# Shaping a minibinder against a Micromonospora phage tail protein

The target is a phage tail protein from Micromonospora, possibly a single domain of it.

Target sequence: MTADGGVLDGFRIGYLPDGVGAEVSDFASEWEEVRFATRVWERQVPDGYRVDLRVHVLRGERLADLAALRDFLAGYHEGAPEGWLLNDFVHGEVAGLHDNAQAFWLVEPGVGVNVLVEPEMLDGAALLSIASAVVPEHG

Starting binder sequence: MISIEEAKAILGKSAKPSPEEFREAFIEAFQELGVSEEEAEEMYRDFVAENPGLGGEQAILAFRSALRRYLEENQ

Predicted complex (target, then binder):
């Protein structure tokens, strides 16, 4: 078991599978009245760097429920294609949504989490394992 | 001369900059590293040519990679 992903904006990233890229970067940003705290894991490749994993902690009043979070993320990721096929999952006691490349859930009104993976490096089982282990650091 | 972390912060204010905001941040980041405006403009055009249609978060990530490469080759 490798070290975990550390704490990002009040959330512990409690599990990282072996082989996730070792180049870690954080940034804070804002878009459409939502604040992002983001951690990115990259690996060096011959042509530069490739992103294996991203975790966003999202904070903003417009994120009122899961549907609002889904709609926000559809806009952020440039209008998730018509027929964005999302499956239900349960994160702790709340409902979330996922596909093979990302998972998201609303922790509480105004606070969401979005986990994204590169599917060629981390499959859907790895995605959900990582997402399930992203929890509030104190509770 | 600024650090790579400082250069990353120039672009990181918006999680999804408009094309104009992205271009301005790109130019500014390289100017802060000592690149002339004219040379930074050329670098931007090359970046766009190599990353056609890239927007949003993916553009930010590609920019960070390009910035890191520049610092590794020129420091």
């Amino acid at each position: 078991m490798t070290a975990d992903g550390g704490v990002l904006d009040g959330f512990r990233i409690g599990y990282l599978p072996d082989g996730v890229g070792a180049e870690v970067s954080d940034f804070a940003s804002e878009w459409e009245e939502v604040r992002f705290a983001t951690r990115v894991w990259e690996r060096q490749v011959p042509d530069g760097y490739r992103v294996d994993l991203r975790v966003h902690v999202l904070r903003g009043e417009r994120l009122a429920d899961l549907a609002a979070l889904r709609d926000f993320l559809a806009g952020y990721h440039e209008g998730a294609p018509e027929g964005w096929l999302l499956n239900d999952f349960v994160h702790g006691e709340v409902a979330g949504l996922h596909d093979n490349a990302q998972a998201f859930w609303l922790v509480e009104p105004g606070v969401g989490v979005n986990v994204l993976v590169e599917p060629e490096m981390l499959d859907g089982a790895a995605l959900l394992s990582i997402a399930s282990a992203v929890v509030p650091e104190h509770g | 001369m600024i650090s790579i972390e400082e250069a990353k912060a120039i672009l990181g204010k918006s999680a999804k900059p408009s094309p104009e905001e992205f271009r301005e941040a790109f130019i500014e980041a390289f100017q802060e590293l000592g690149v002339s405006e004219e040379e930074a403009e050329e670098m931007y055009r090359d970046f766009v040519a190599e990353n056609p249609g890239l927007g949003g978060e993916q553009a930010i990530l590609a920019f960070r990679s390009a910035l890191r490469r520049y610092l590794e080759e020129n420091q």

All structures and binding outcomes here are computed predictions, and none has been measured.

## The loop after helix 1 and the face of helix 4

Q: Would you expect the binder swaps Lys13His, Leu61Met and Arg64Leu to destabilise the complex?

A: Yes, it is likely destabilised, so the starting design remains the parent, the best design so far. In it, loop residue Lys13 makes a backbone hydrogen bond with target Glu30. On helix 4, Leu61 rests against target Val40, Val51 and Arg54, while Arg64 touches target Phe27, hydrogen-bonds to Ser25 and forms a salt bridge with Glu42. The variant cannot be placed reliably, and no single swap can be blamed.

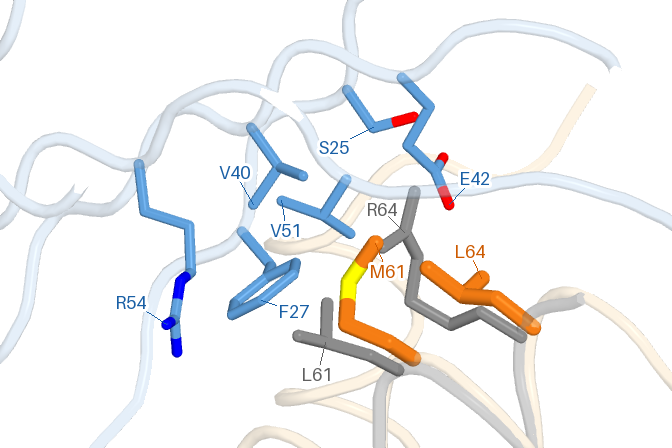
Leu61Met and Arg64Leu overlaid on the parent's pose near target Phe27, Val40 and Glu42, with old side chains gray, new ones orange and target residues blue. Here and below, any dashes link polar atoms that lie close in one sampled model; a bond that most other predictions lack is treated as absent in the text.

Q: True or false: compared with the parent, Gly12Glu, Lys16Arg and Leu67Val change binding very little.

A: False; predicted binding deteriorates. The loop's Lys16 lies against target Trp31, Tyr76 and Glu78 and hydrogen-bonds to the backbone of Gly75 and Tyr76. Gly12 in helix 1 only grazes the target, and Leu67 in helix 4 makes no lasting contact. Without a trustworthy model of the variant, the cause stays open.

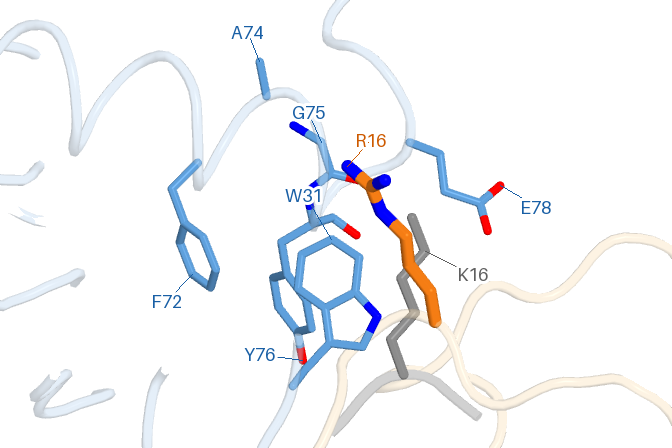
Lys16Arg overlaid on the parent's pose near target Trp31, Gly75, Tyr76 and Glu78.

Q: Pick the word for the Lys16Tyr variant's predicted binding: stronger or weaker?

A: Weaker, and its position on the target is uncertain. Lysine offers a flexible stem tipped with a charged hydrogen-bond donor. A rigid, neutral ring probably cannot reach the target's backbone oxygens in the same way.

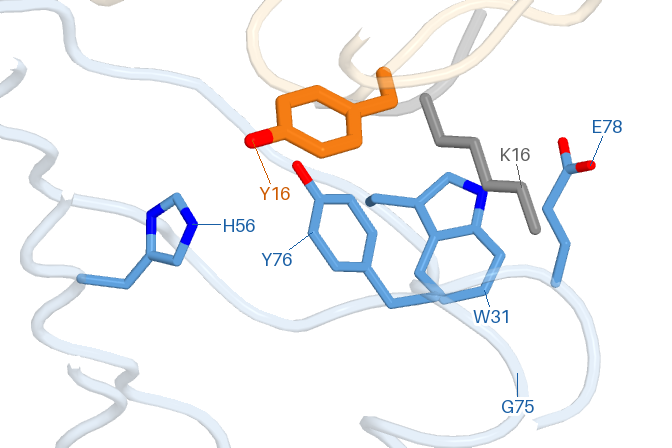
Lys16Tyr overlaid on the parent's pose near target Trp31, His56 and Tyr76.

Q: Would you expect Lys13Arg, Lys16Arg and Gly56Ala to destabilise the complex?

A: Yes, it is likely destabilised, and no clear binding mode emerges. Both lysine swaps keep the positive charge but broaden the tip, while Gly56Ala adds a methyl to a loop that skims target Glu78. Preserving charge is not enough for this combination.

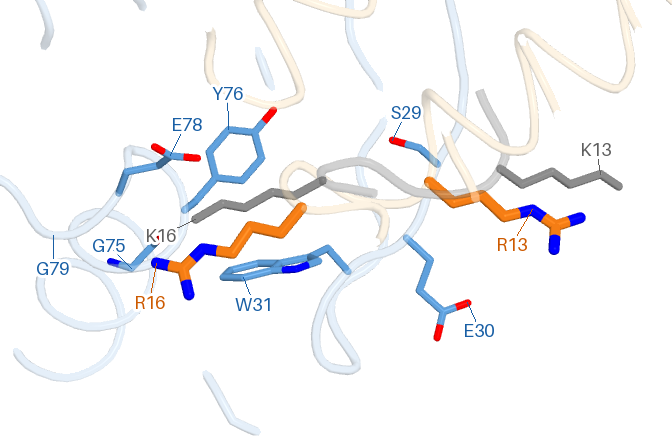
Lys13Arg and Lys16Arg overlaid on the parent's pose near target Glu30, Trp31 and Glu78.

Q: True or false: Ala15Asp, Lys16Arg and Gly55Asn leave binding much as it is.

A: False; modelled binding worsens. The loop's Ala15 nestles against target Phe36 and Tyr76, an aromatic setting that may disfavor aspartate. Gly55 only brushes target Glu78. The new contacts are uncertain, and Lys16Arg, present again, is another suspect.

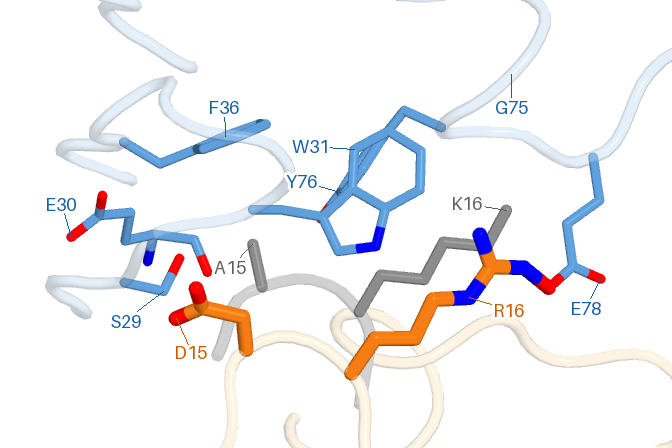
Ala15Asp and Lys16Arg beside target Trp31, Phe36 and Tyr76.

## Helices 1 and 4 against the target's strands

Q: With Arg64Leu alone, is predicted binding stronger or weaker?

A: Stronger, and this variant becomes the parent. Leu64 gives up arginine's hydrogen bond to target Ser25 and salt bridge with Glu42, and instead packs against both residues and Phe27. A compact nonpolar side chain seems to suit this strand surface. Elsewhere, binder Gly12 gains a backbone hydrogen bond to target Ser29 and binder Glu72 settles against target Tyr49, while binder Lys16 loses its hydrogen bonds to target Trp31 and Tyr76.

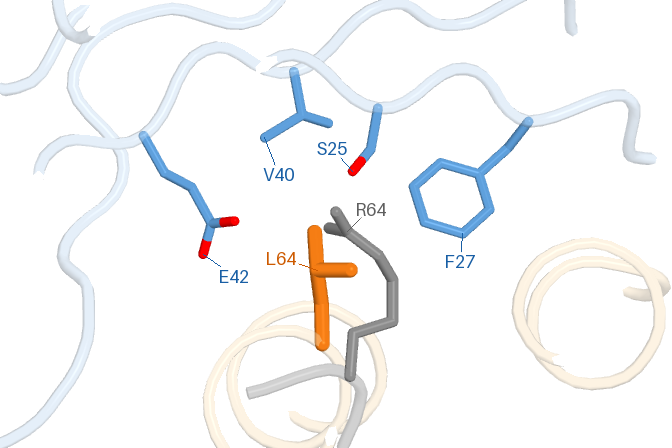
Arg64Leu beside target Ser25, Phe27, Val40 and Glu42.

Q: Would you expect Lys8Leu, Gly55Glu and Glu72Arg to destabilise the complex?

A: No, it is likely stabilised, and all three carry forward. In helix 1, position 8 trades a hydrogen bond with target Ser25 for nonpolar contact with Phe27. In helix 4, position 72 keeps its hydrogen bond to target Tyr49 and now leans on Gln44 instead of bonding to it. Binder Leu64 also reaches target Val40. Glu55 sits near the like charge of target Glu78, so the overall gain does not mean that every swap helps.

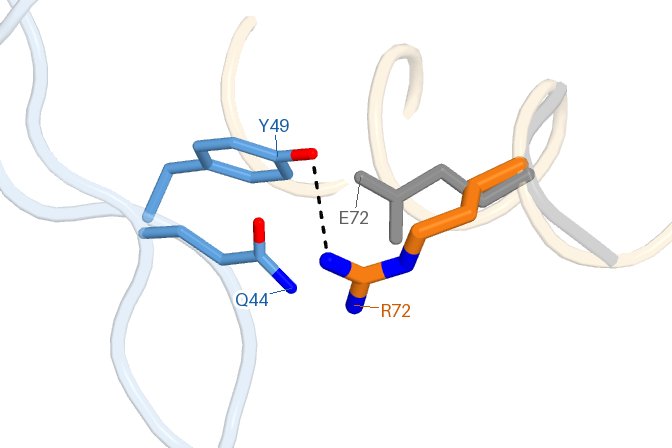
Glu72Arg beside target Gln44 and Tyr49.

Q: True or false: Arg68Met changes binding very little.

A: False; predicted binding deteriorates sharply. From helix 4, Arg68 forms salt bridges with target Glu23 and Glu42, hydrogen-bonds to Ser25 and the Val24 backbone, and lies against Tyr49. The variant has no dependable placement. Losing that polar network with nothing to compensate is a plausible cause.

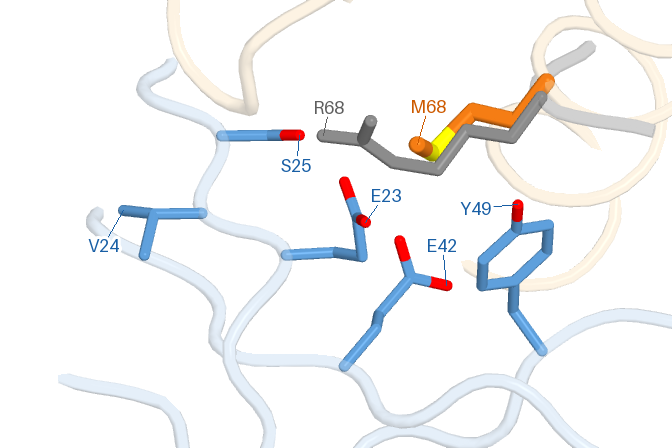
Arg68Met overlaid on the parent's pose near target Glu23, Glu42 and Tyr49.

## Helix 1 and its loop along the target's Phe27 to Trp31 strand

Q: Pick the word for the Lys16Glu variant's predicted binding: stronger or weaker?

A: Far weaker. In the current parent, Lys16 forms a salt bridge with target Glu78 and a hydrogen bond to the Gly75 backbone. Glutamate would presumably repel the first and cannot donate to the second, though its own contacts are unresolved.

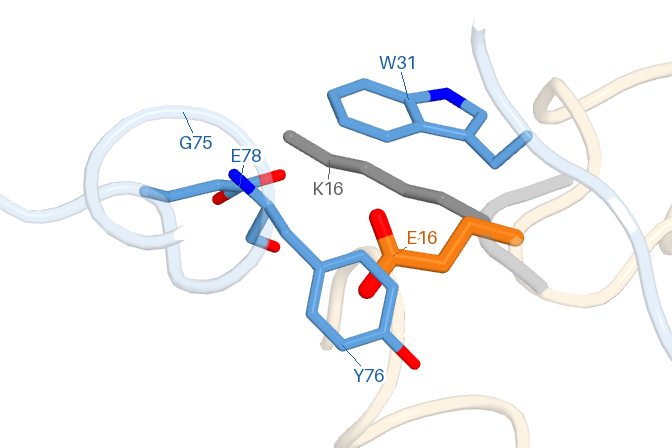
Lys16Glu overlaid on the parent's pose near target Gly75 and Glu78.

Q: Would you expect Lys16Ala to destabilise the complex?

A: Yes, likely by a large margin, and the binder finds no convincing position. Alanine brings neither bulk nor repulsion, so this step suggests that lysine's own contacts with target Trp31, Gly75, Tyr76 and Glu78 matter.

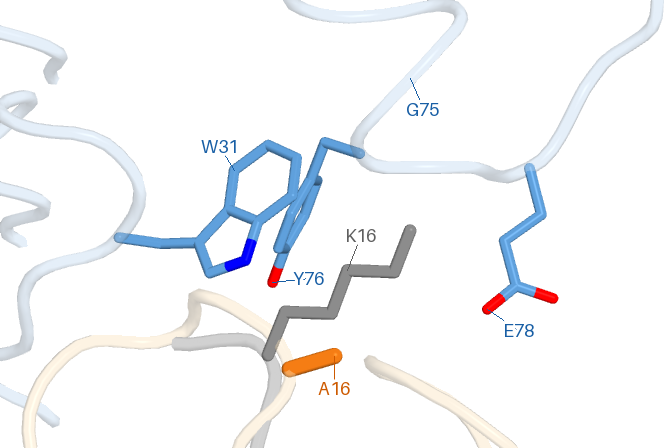
Lys16Ala overlaid on the parent's pose near target Trp31, Tyr76 and Glu78.

Q: True or false: Leu8Phe, Lys13Glu and Ile60Pro make little difference to binding.

A: False; computed binding falls steeply. Binder Leu8 and Ile60 both touch target Phe27, and Lys13 pairs with the backbone of target Glu30. Proline may distort helix 4, phenylalanine may crowd the site, and glutamate adds negative charge near an acidic residue. With no reliable structure, these remain guesses.

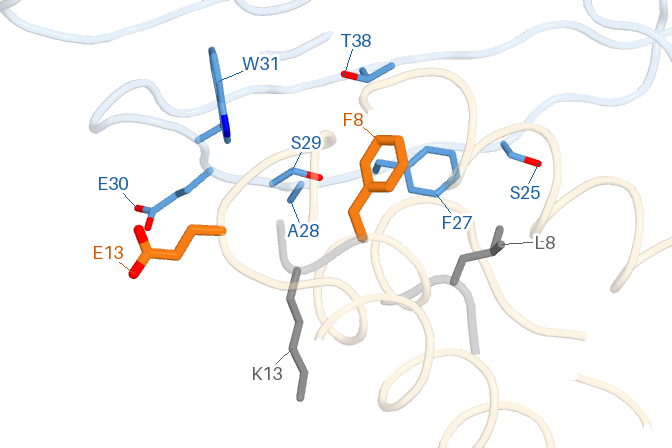
Leu8Phe and Lys13Glu overlaid on the parent's pose near target Phe27 and Glu30.

Q: Is the Lys16Val variant's predicted binding stronger or weaker?

A: Much weaker, with no settled arrangement on the target. Valine is nonpolar like lysine's stem, but short, branched and uncharged. It probably cannot both lie along target Trp31 and engage Gly75 and Glu78.

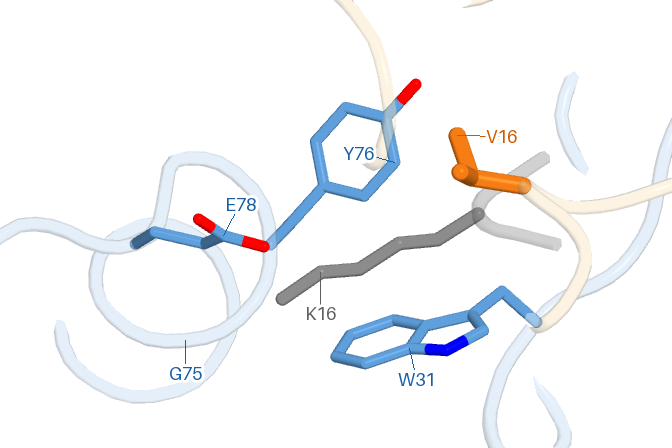
Lys16Val overlaid on the parent's pose near target Trp31, Gly75 and Glu78.

Q: Would you expect Gly12Ala to destabilise the complex?

A: No, it is likely stabilised, and Ala12 joins the parent. Glycine hardly reaches target Phe27, Ala28 and Ser29, whereas alanine rests on the Phe27 ring and makes a backbone hydrogen bond to Ser29. The methyl may fill a small gap while also steadying helix 1.

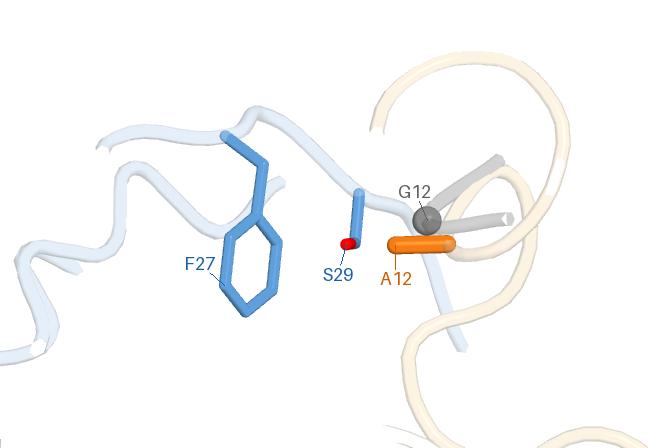
Gly12Ala beside target Phe27 and Ser29.

## Helix 4 and the scaffold behind the interface

Q: True or false: compared with the parent, Arg68Thr changes binding very little.

A: False; binding is predicted to be far worse. The variant's contacts cannot be established, but threonine is short and neutral, and probably leaves target Glu23 and Glu42 without a partner. Its branched side chain is also less suited to a helix.

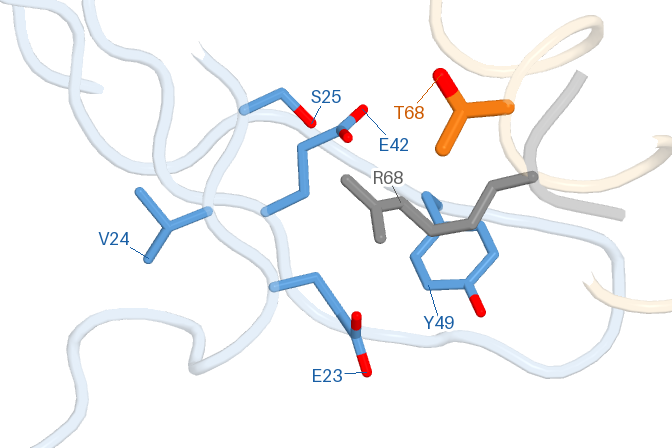
Arg68Thr beside target Glu23, Glu42 and Tyr49.

Q: Pick the word for the Asp46Glu variant's predicted binding: stronger or weaker?

A: Neither; it is about equal, and the parent stays. This helix 3 position has no persistent contact with the target before or after, and the swap keeps its charge.

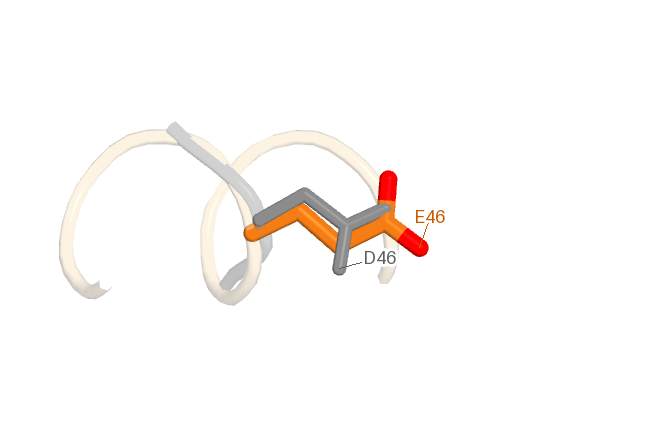
Asp46Glu, with no target residue close enough to draw.

Q: Would you expect Glu32Ala, Leu54Val and Ala66Leu to destabilise the complex?

A: No, it is likely stabilised, and all three are kept. They sit in helix 2, a loop and helix 4 respectively, and none steadily touches the target in either design. The contacts do not explain this gain, although an effect on the binder's own fold is possible.

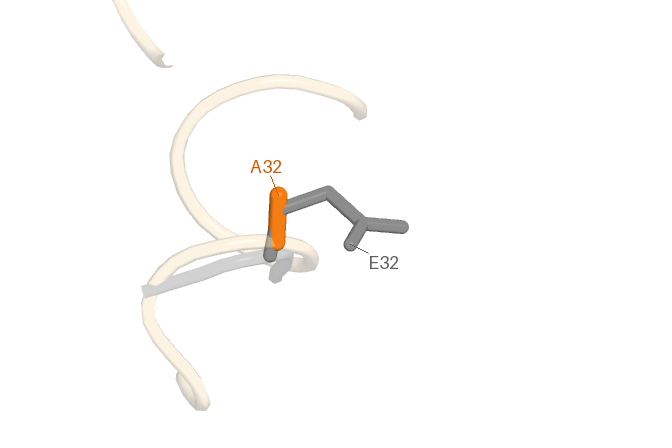
Glu32Ala, with no target residue within drawing range.

## The aromatic patches and their neighbours

Q: True or false: Ala12Tyr, Ala15Thr and Leu64Tyr change binding very little.

A: False; modelled binding deteriorates greatly. In the parent, Ala12 meets target Phe27, Ala15 meets target Phe36 and Tyr76, and Leu64 meets target Ser25, Val40 and Glu42. Each swap enlarges a side chain already in contact, so crowding is plausible, but the variant cannot be positioned reliably and no swap is isolated.

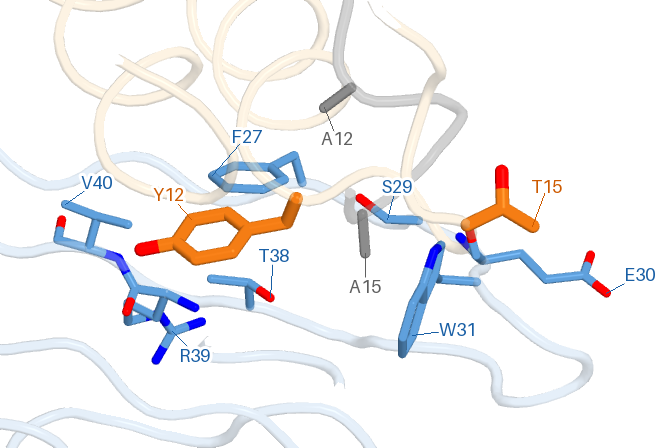
Ala12Tyr and Ala15Thr overlaid on the parent's pose near target Phe27, Ser29 and Trp31.

Q: With Ala15Lys, is predicted binding stronger or weaker?

A: Far weaker, and the bound geometry is unclear. Ala15 hydrogen-bonds through its backbone to target Glu30 and Tyr76 while tucked against Phe36 and Tyr76. A long, charged side chain probably cannot fit there without displacing the loop.

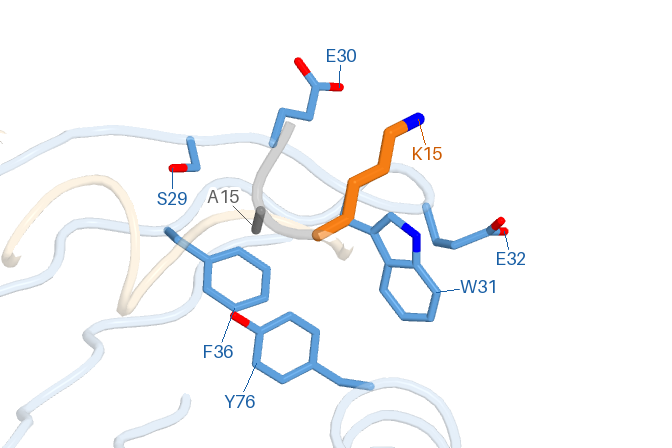
Ala15Lys overlaid on the parent's pose near target Glu30, Phe36 and Tyr76.

Q: Would you expect Leu8Met, Ser65Asn and Arg68Leu to destabilise the complex?

A: No, stability likely stays about the same, and the parent is retained. Met8 preserves the contact with target Phe27. On helix 4, Asn65 keeps serine's hydrogen bond to the backbone of target Tyr49 and adds packing against that residue. Leu68 loses arginine's salt bridges and hydrogen bonds but still touches target Glu23 and Tyr49. Leucine's fit, its companion swaps or the newer parent may offset the loss; this step cannot separate them.

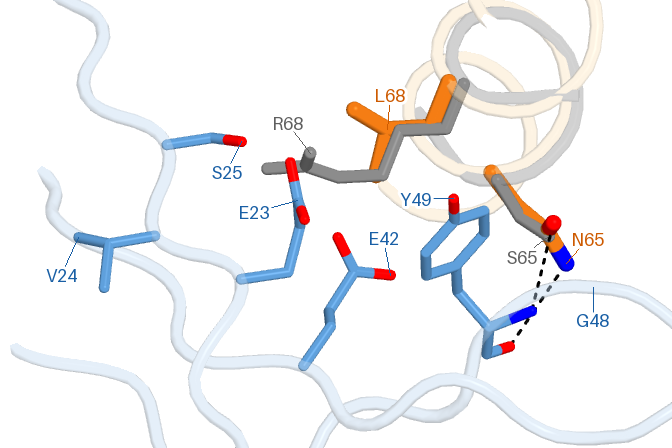
Arg68Leu and Ser65Asn beside target Glu23, Glu42 and Tyr49.

## The whole interface

The best design carries Lys8Leu, Gly12Ala, Glu32Ala, Leu54Val, Gly55Glu, Arg64Leu, Ala66Leu and Glu72Arg. It is predicted to bind far better than the start, with a confidently modelled interface.

Final binder sequence: MISIEEALAILAKSAKPSPEEFREAFIEAFQALGVSEEEAEEMYRDFVAENPGVEGEQAILAFLSLLRRYLRENQ

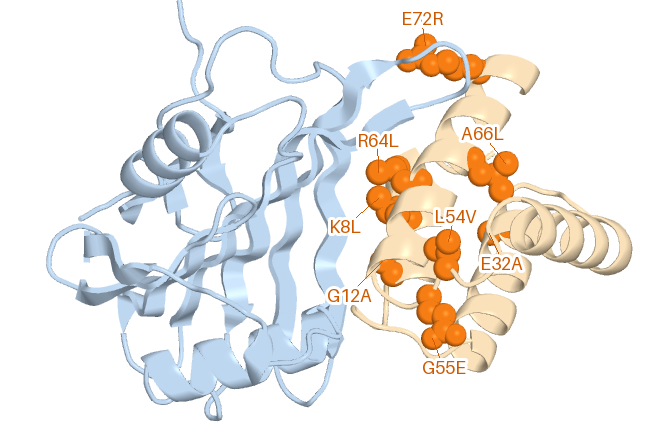
The final complex, with the target pale blue, the binder pale orange and side chains that differ from the start as orange spheres.

The predictions favor compact nonpolar side chains over the target's strands: binder Leu8, Ala12 and Ile60 around target Phe27, and binder Leu61 and Leu64 around target Val40. Of the retained swaps, only Arg64Leu and Gly12Ala show a predicted benefit on their own.

In the loop, they favor backbone pairing from binder positions 13 and 15 to target Glu30, a small alanine at 15, and lysine at 16 reaching target Trp31, Gly75, Tyr76 and Glu78. Polar contacts complete the site. Binder Glu57, never varied, pairs with target Arg54, binder Ser65 and Arg72 hydrogen-bond to target Tyr49, and binder Arg68 bridges target Glu23 and Glu42.

They disfavor replacing Lys16, placing a large or charged residue at 15, and using methionine or threonine at 68, although leucine there is tolerated alongside other swaps. Proline at 60 and bulky rings at 8, 12 or 64 also warrant caution, though that evidence comes only from combined swaps.